# Nanobody mutations at the interface with Protein yippee-like

The target was Protein yippee-like: LVCLPTFHSYLPRSHRTYSCVHCRAHLARHEELISKSFQGSHGRAYLFNSVVNVGCGPAEQRLLLTGLHSVADIFCESCKTTLGWKYEQAFESSQKYKEGKFIIEMSHMVKENGWD

The starting nanobody, numbered sequentially along its chain, was: QVQLQESGGGLVQAGGSLRLSCTTSGFTSNPYAISWFRQAPGEEREFVGAIGSIGGFTDYADSVEGRFTISRDNAKNTFYLQMNSLKTEDTAVYYCARSPDDGLLSEFERYYDVWGQGTQVTVSS

This is the structural model for those sequences.
């Protein structure tokens, strides 16, 4: 595997977070959200700078509207539900900002607010 | 050279409307997004809303949703921020900024590589 899971033993409770829709494992903090306006396989997807508690499959090349990319599908490490993908490589220079970043489809996560 | 210039700011009474313009030059045909940010005195710059150049995606901050509308006119290389039902809290310098991807409508200013100089909007009570 070219994609290794990123683990954190702790996400601060005061931050707004996103969790796996199935098992409620923490996936990402809102401050890591880059954009809410990406297109996933079946709907709107969120692009994150970093995530936790995910595993990934093998990388494969995909030709997207913005050019050729190498991506690896990602899964919730806890319950194995499909989440989205990680960008491993972007071959167009304007798209390099995506490298190392994660797509999670909106339908696979729920919001958990920090405490007010 | 990619450049942005805002215009249309001014003084307006609360409840009123104002339209800002962001004129672009030097843009390529590659997909991009334009966003509006604002900064009140003593505050950090905050996201207002954004629109993609091709897909027509829009995103708005909660504080302005329903009151502000972003649009574009490709023939004039111009993007607009229509501000309705203005409140004194909307007083700020408004900036337009460009990101290098049609889907990159980020709340974080670090994802924007070209910025305009800003235009003042003042909402009086």
């Amino acid at each position: 595997l070219v994609c290794l899971p990123t683990f954190h033993s702790y996400l601060p409770r005061s931050h707004r977070t996103y969790s796996c829709v199935h098992c409620r494992a923490h996936l990402a903090r809102h401050e890591e959200l880059i954009s809410k306006s990406f297109q996933g396989s079946h709907g709107r997807a969120y692009l994150f700078n970093s995530v936790v508690n995910v595993g990934c499959g093998p990388a494969e090349q995909r030709l997207l509207l913005t050019g050729l990319h190498s991506v690896a599908d990602i899964f919730c490490e806890s319950c194995k539900t499909t989440l989205g993908w990680k960008y491993e490589q972007a071959f167009e220079s304007s798209q390099k900002y995506k490298e190392g970043k994660f797509i999670i489809e909106m339908s696979h996560m729920v919001k958990e607010n920090g405490w007010d | 050279q990619v450049q942005l210039q805002e215009s249309g700011g001014g003084l307006v009474q609360a409840g009123g409307s104002l339209r800002l313009s962001c004129t672009t030059s030097g843009f390529t045909s590659n997909p991009y997004a334009i966003s509006w940010f604002r900064q009140a005195p003593g505050e950090e710059r905050e996201f207002v809303g954004a629109i993609g150049s091709i897909g027509g995606f829009t995103d708005y901050a909660d504080s302005v949703e329903g009151r502000f509308t972003i649009s574009r006119d490709n023939a004039k290389n111009t993007f607009y921020l229509q501000m309705n039902s203005l409140k004194t809290e909307d007083t700020a310098v408004y900036y337009c900024a460009r990101s290098p991807d049609d889907g990159l409508l980020s709340e974080f200013e670090r994802y924007y590589d070209v910025w305009g100089q800003g235009t003042q909007v003042t909402v009086s009570s």

All structures and binding effects described here came from computation rather than measurement.

## Step 1: S106R

From what the model said, S106R likely diminished binding severely. In the parent, meaning the best design so far, S106 of CDR3 sat against target I34 and hydrogen-bonded to its backbone. With arginine, no reliable binding pose emerged. A site that suits a short hydroxyl probably had no room for a long, charged side chain.

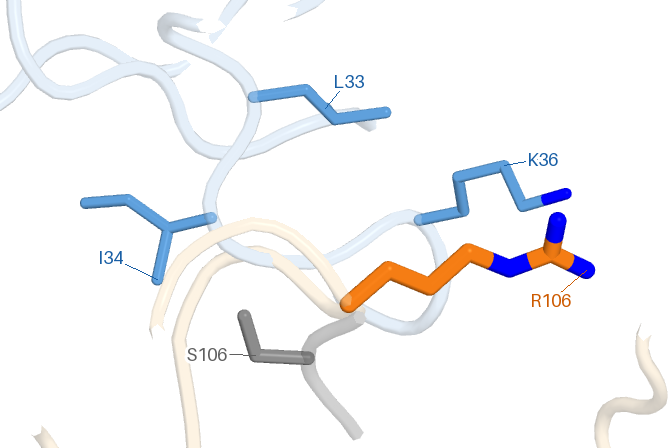
S106R laid onto the parent's pose, with the old side chain gray, the new one orange, and target L33, I34 and K36 blue. These views use one predicted model apiece and draw its polar contacts as dashes; the text goes by what most predictions agree on, which may be fewer bonds.

## Step 2: F108Y and Y111R

The predicted consequence of F108Y with Y111R was greatly weakened binding. In the parent's CDR3, F108 only grazed target E31 and L33, while Y111 rested on target I34. The variant could not be placed with confidence. Replacing an aromatic ring with a charge beside isoleucine was a plausible cause, although neither mutation was tested alone.

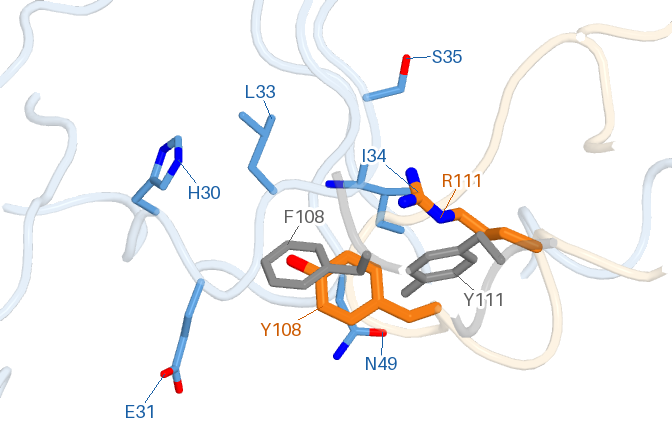
F108Y and Y111R laid onto the parent's pose, near target E31, L33 and I34.

## Step 3: S106V and Y111E

S106V with Y111E probably left the nanobody binding far less tightly, according to the model. Both original CDR3 residues touched target I34, and no dependable complex was predicted without them. Valine cannot supply serine's side-chain hydrogen bond, and glutamate is a poor partner for a hydrophobic surface, so either could have been responsible. The starting design remained the parent.

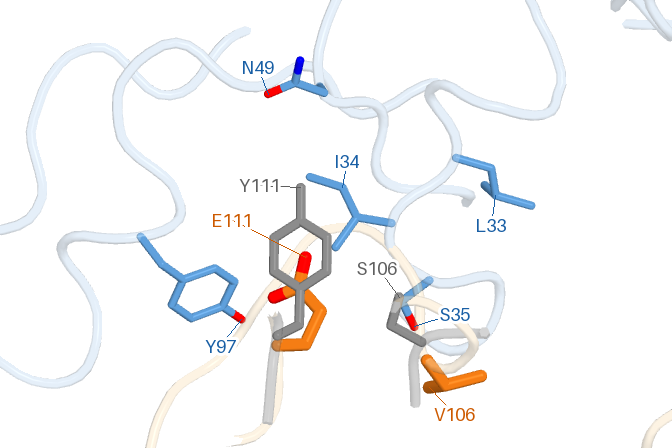
S106V and Y111E laid onto the parent's pose, near target I34, S35 and Y97.

## Step 4: G55R and F108K

With G55R and F108K, predicted affinity improved. G55 in CDR2 had made no lasting contact, whereas R55 hydrogen-bonded to the backbone of target S37. In CDR3, K108 replaced phenylalanine's marginal contact with a hydrogen bond to the backbone of target E31, in a helix. Long side chains tipped with donors are well suited to reaching exposed carbonyls. The credit could not be divided, and both mutations were carried forward.

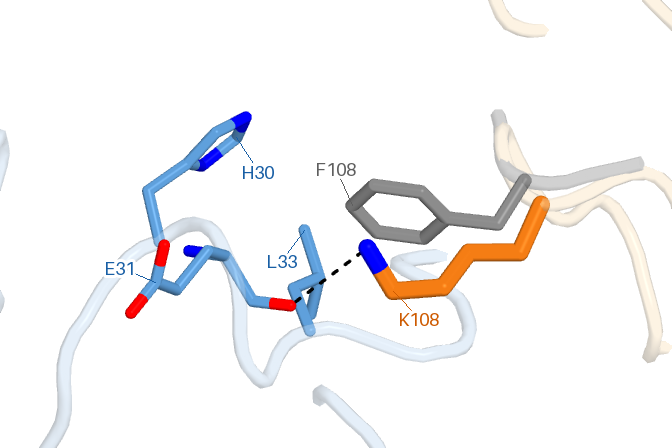
F108K with target H30, E31 and L33.

## Step 5: F57L and S106M

The nanobody was changed by F57L and S106M, and what followed was a large impairment of predicted binding. In the parent, F57 of CDR2 lay against target S37 and R44, and S106 still bonded to the target's I34 backbone. The variant's placement was uncertain. Methionine added bulk and removed the hydroxyl, echoing the earlier mutations at 106, though F57L may have contributed.

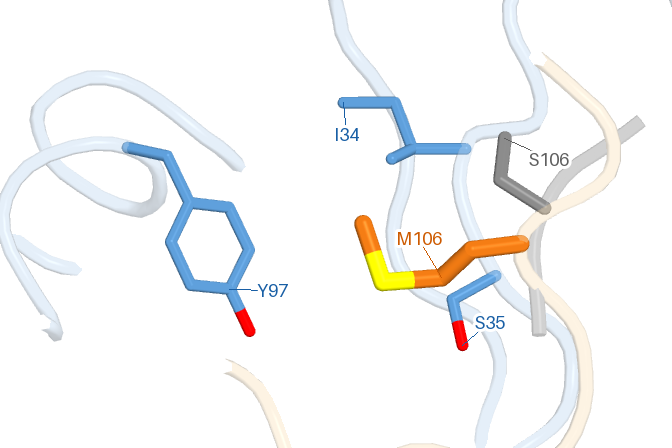
S106M with target I34, S35 and Y97.

## Step 6: K108P and Y111F

By the model's account, K108P with Y111F likely reduced binding sharply. K108 had bonded to the target's E31 backbone, and Y111 had leaned on target I34 and Y97. No trustworthy pose remained. Proline cannot donate lysine's hydrogen bond and restricts the backbone, so it may have distorted CDR3, while phenylalanine removed only a hydroxyl.

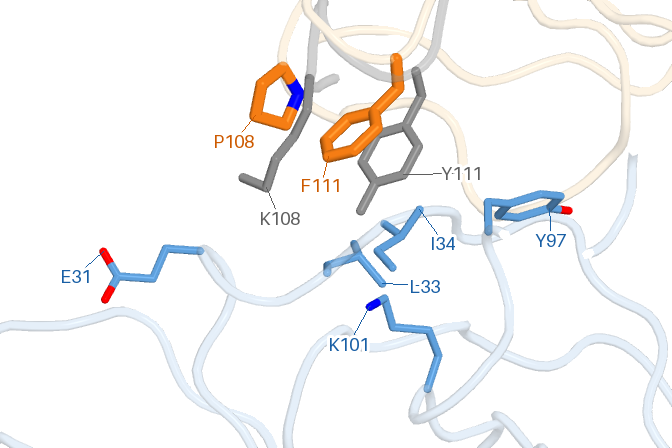
K108P and Y111F laid onto the parent's pose, near target E31, I34 and Y97.

## Step 7: R55G and Y111F

The computed consequence of R55G with Y111F was weakened binding. Glycine gave up the hydrogen bond to the target's S37 backbone, while F111 kept the ring contacts with target I34 and Y97. That pointed toward the loss of arginine, without ruling out a role for the tyrosine hydroxyl. Because F111 allowed a defined complex here, proline also became the likelier culprit in step 6.

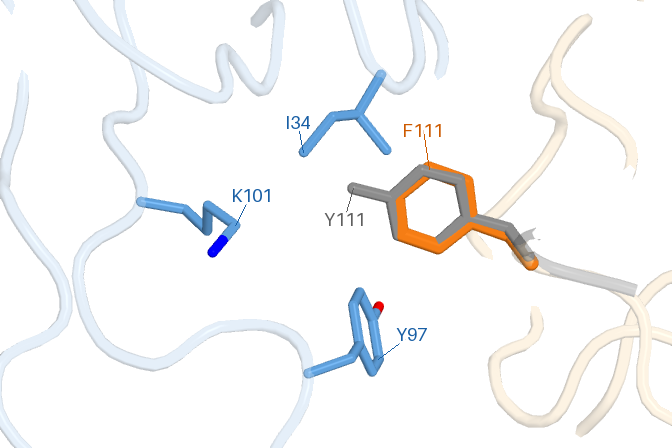
Y111F with target I34, Y97 and K101.

## Step 8: R55S and L104K

In the prediction, R55S with L104K probably left the nanobody holding the target much less tightly. R55 had reached the target's S37 backbone, and L104 in CDR3 had nestled against target Y97. The model found no convincing arrangement for the variant. Serine may have been too short, and lysine put a charge at a hydrophobic contact. The step 4 design stayed the parent.

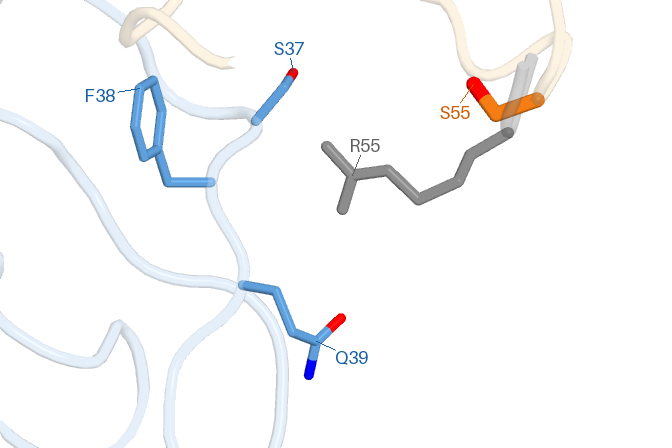
R55S laid onto the parent's pose, near target S37, F38 and Q39.

## Step 9: G103N

Modelled affinity improved with G103N. This CDR3 position kept its backbone hydrogen bond to target S35, and the new side chain settled against target F38. Nearby, binder D101 gained a hydrogen bond to target Q95. Asparagine seemingly filled space that glycine had left empty, and it may also have made the loop less flexible. Here the gain belonged to a single mutation, which joined the parent.

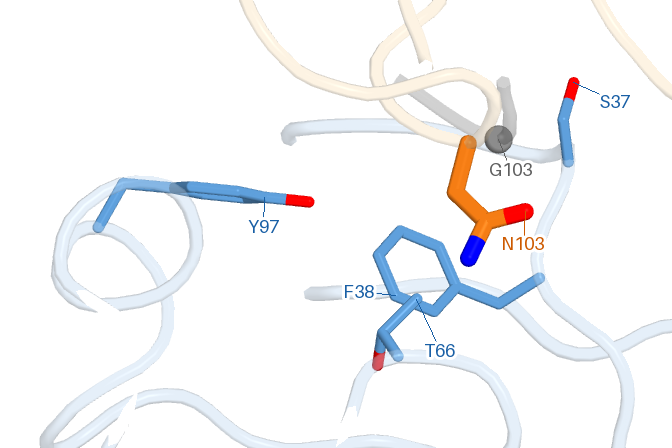
G103N with target S37, F38, T66 and Y97.

## Step 10: L105S and E107F

CDR3 was changed by L105S and E107F, and predicted binding was heavily impaired. S105 retained the backbone hydrogen bond to target S35 but exchanged leucine's packing against target S37 for a hydrogen bond. E107 had only brushed target H30 and I34, whereas F107 lay against target K36. Binder P100 gained a backbone hydrogen bond to target Q95 as D101 lost its own bond to that residue.

These exchanges did not readily explain so large a drop. Lost packing at 105 or lost charge at 107 may have mattered.

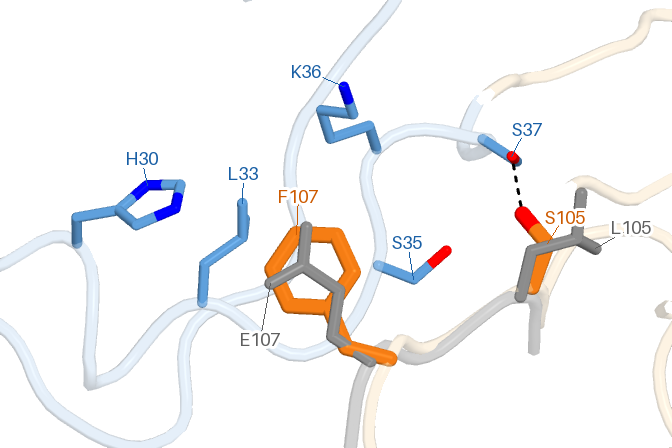
L105S and E107F with target H30, S35, K36 and S37.

## Step 11: N103K and L104F

Going by the model, N103K with L104F likely diminished binding greatly. N103 had contacted target S35 and F38, and L104 had rested on target Y97. The variant had no well-defined pose. Enlarging adjacent residues may have crowded CDR3 against those aromatic rings, though the added charge was another candidate.

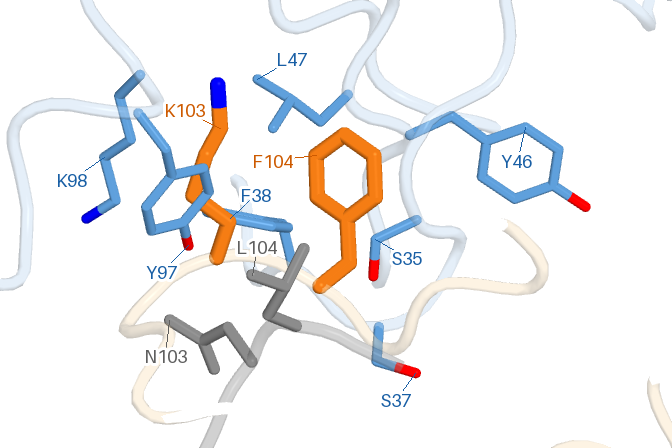
N103K and L104F laid onto the parent's pose, near target S35, F38 and Y97.

## Step 12: S106I

The expected consequence of S106I was much weaker binding. Isoleucine removed the hydroxyl that bonded to the target's I34 backbone, and the model could no longer position the nanobody reliably. Arginine and isoleucine had now each fared badly alone, as had valine and methionine in pairs. All are larger than serine and lack its hydroxyl, so size and hydrogen bonding could not be separated.

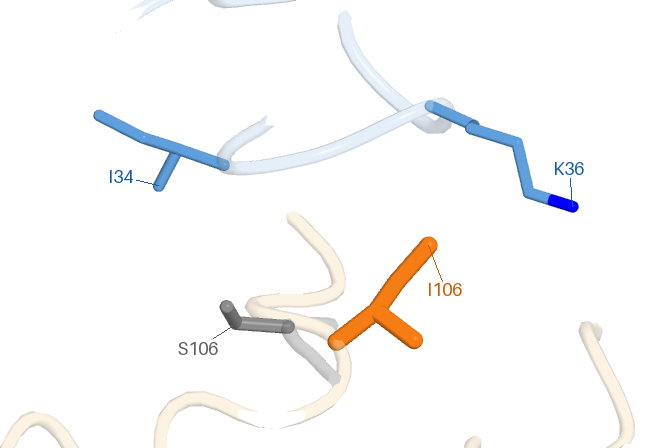
S106I with target I34 and K36.

## Step 13: F57T and L105T

F57T with L105T probably left the nanobody binding more tightly, as modelled. F57 had only skimmed target S37 in this parent, whereas T57 fitted against it, and neighbouring T58 gained a backbone hydrogen bond to target R44. T105 kept leucine's backbone bond to target S35 and its packing against S37, while adding hydrogen bonds to both.

Threonine offers a methyl group as well as a hydroxyl, which may explain why it preserved packing that serine lost in step 10. Neither mutation was isolated, and both entered the parent.

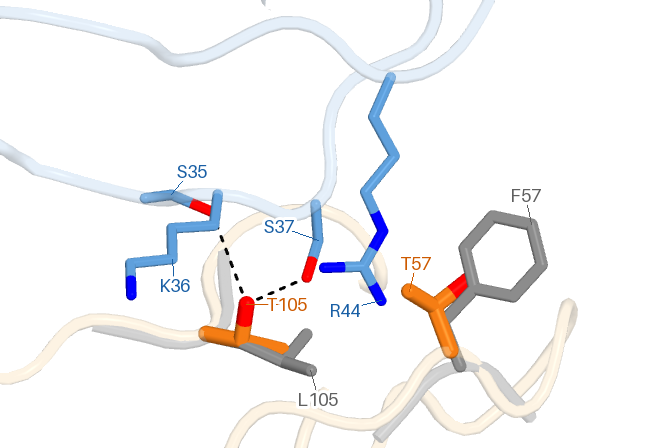
F57T and L105T with target S35, K36, S37 and R44.

## Step 14: L104V and T105N

Predicted affinity was badly compromised by L104V with T105N. The parent used L104 against target Y97 and T105 against target S35 and S37, but the variant gave no credible complex. Valine may have fallen short of the tyrosine ring, and asparagine, though polar, presents its hydrogen-bonding groups differently from threonine.

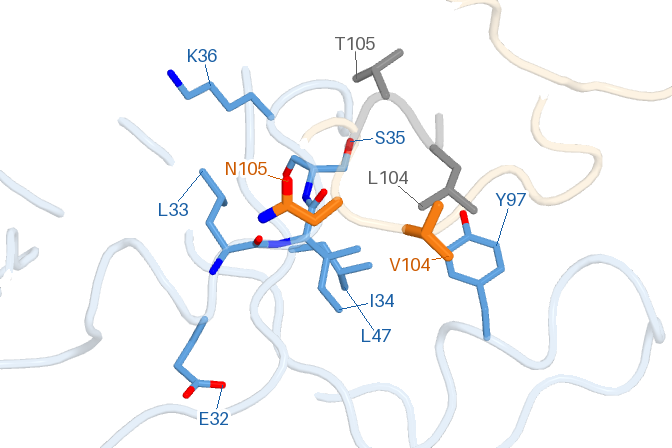
L104V and T105N laid onto the parent's pose, near target I34, S35 and Y97.

## Step 15: N103D and T105P

The nanobody received N103D and T105P, and a steep loss of computed binding followed. Both parent residues had hydrogen-bonded through their backbones to target S35, and the variant's pose was unresolved. Proline lacks both a backbone NH and threonine's hydroxyl, so it could have disrupted that pairing. Aspartate might also have placed an unwelcome charge beside target F38.

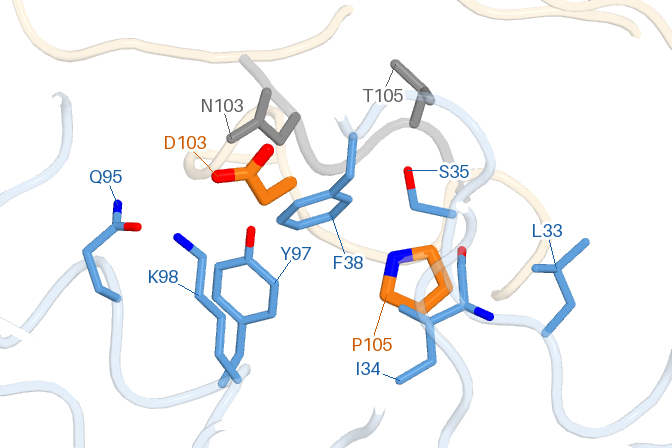
N103D and T105P laid onto the parent's pose, near target S35, F38 and Y97.

## Step 16: T57D

From what the model said, T57D likely had little effect on binding. Threonine's close fit against target S37 became a glancing contact, and binder T58 lost its backbone bond to target R44. The contacts did not explain why this cost so little, though attraction between aspartate and the nearby arginine might have compensated. The parent kept T57.

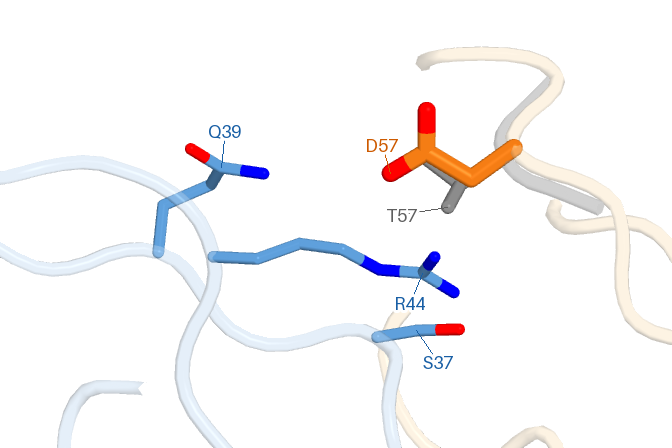
T57D with target S37, Q39 and R44.

## The overall best design

The step 13 design ranked highest, carrying G55R, F57T, G103N, L105T and F108K. Its predicted binding was far better than that of the start, and its interface was modelled with moderate confidence.

Its sequence was: QVQLQESGGGLVQAGGSLRLSCTTSGFTSNPYAISWFRQAPGEEREFVGAIGSIRGTTDYADSVEGRFTISRDNAKNTFYLQMNSLKTEDTAVYYCARSPDDNLTSEKERYYDVWGQGTQVTVSS

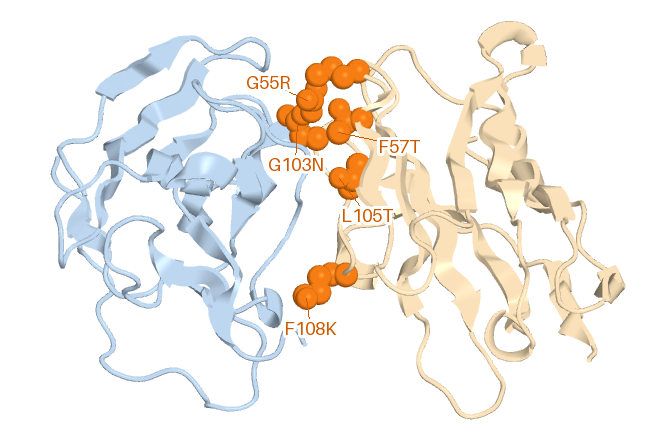
The whole final complex, with the target pale blue, the nanobody pale orange and side chains that differ from the start as orange spheres.

## What this target wants from a binder

The predictions favored a CDR3 that followed the target's I34 to F38 loop with compact, neutral, polar residues. Binder N103 and T105 combined backbone hydrogen bonds to target S35 with close side-chain contacts, and S106 bonded to the target's I34 backbone. Around them, the favored design kept hydrophobic L104 and hydrogen-bonding D101 at target Y97, and aromatic Y111 on target I34.

Farther out, the model preferred long donors, with R55 and K108 reaching the target backbone at S37 and E31. Binder D59 formed a salt bridge with target K36, although, like D101, it was never varied. Position 57 was more forgiving, accepting threonine or aspartate.

The clearest thing to avoid was replacing S106 with a larger residue. Evidence from paired mutations also argued, less directly, against proline at 105 or 108, charges at 103 or 111, and replacing L104. Overall, the predictions favored adding hydrogen bonds and close contacts while preserving the backbone pairing and packing already in place.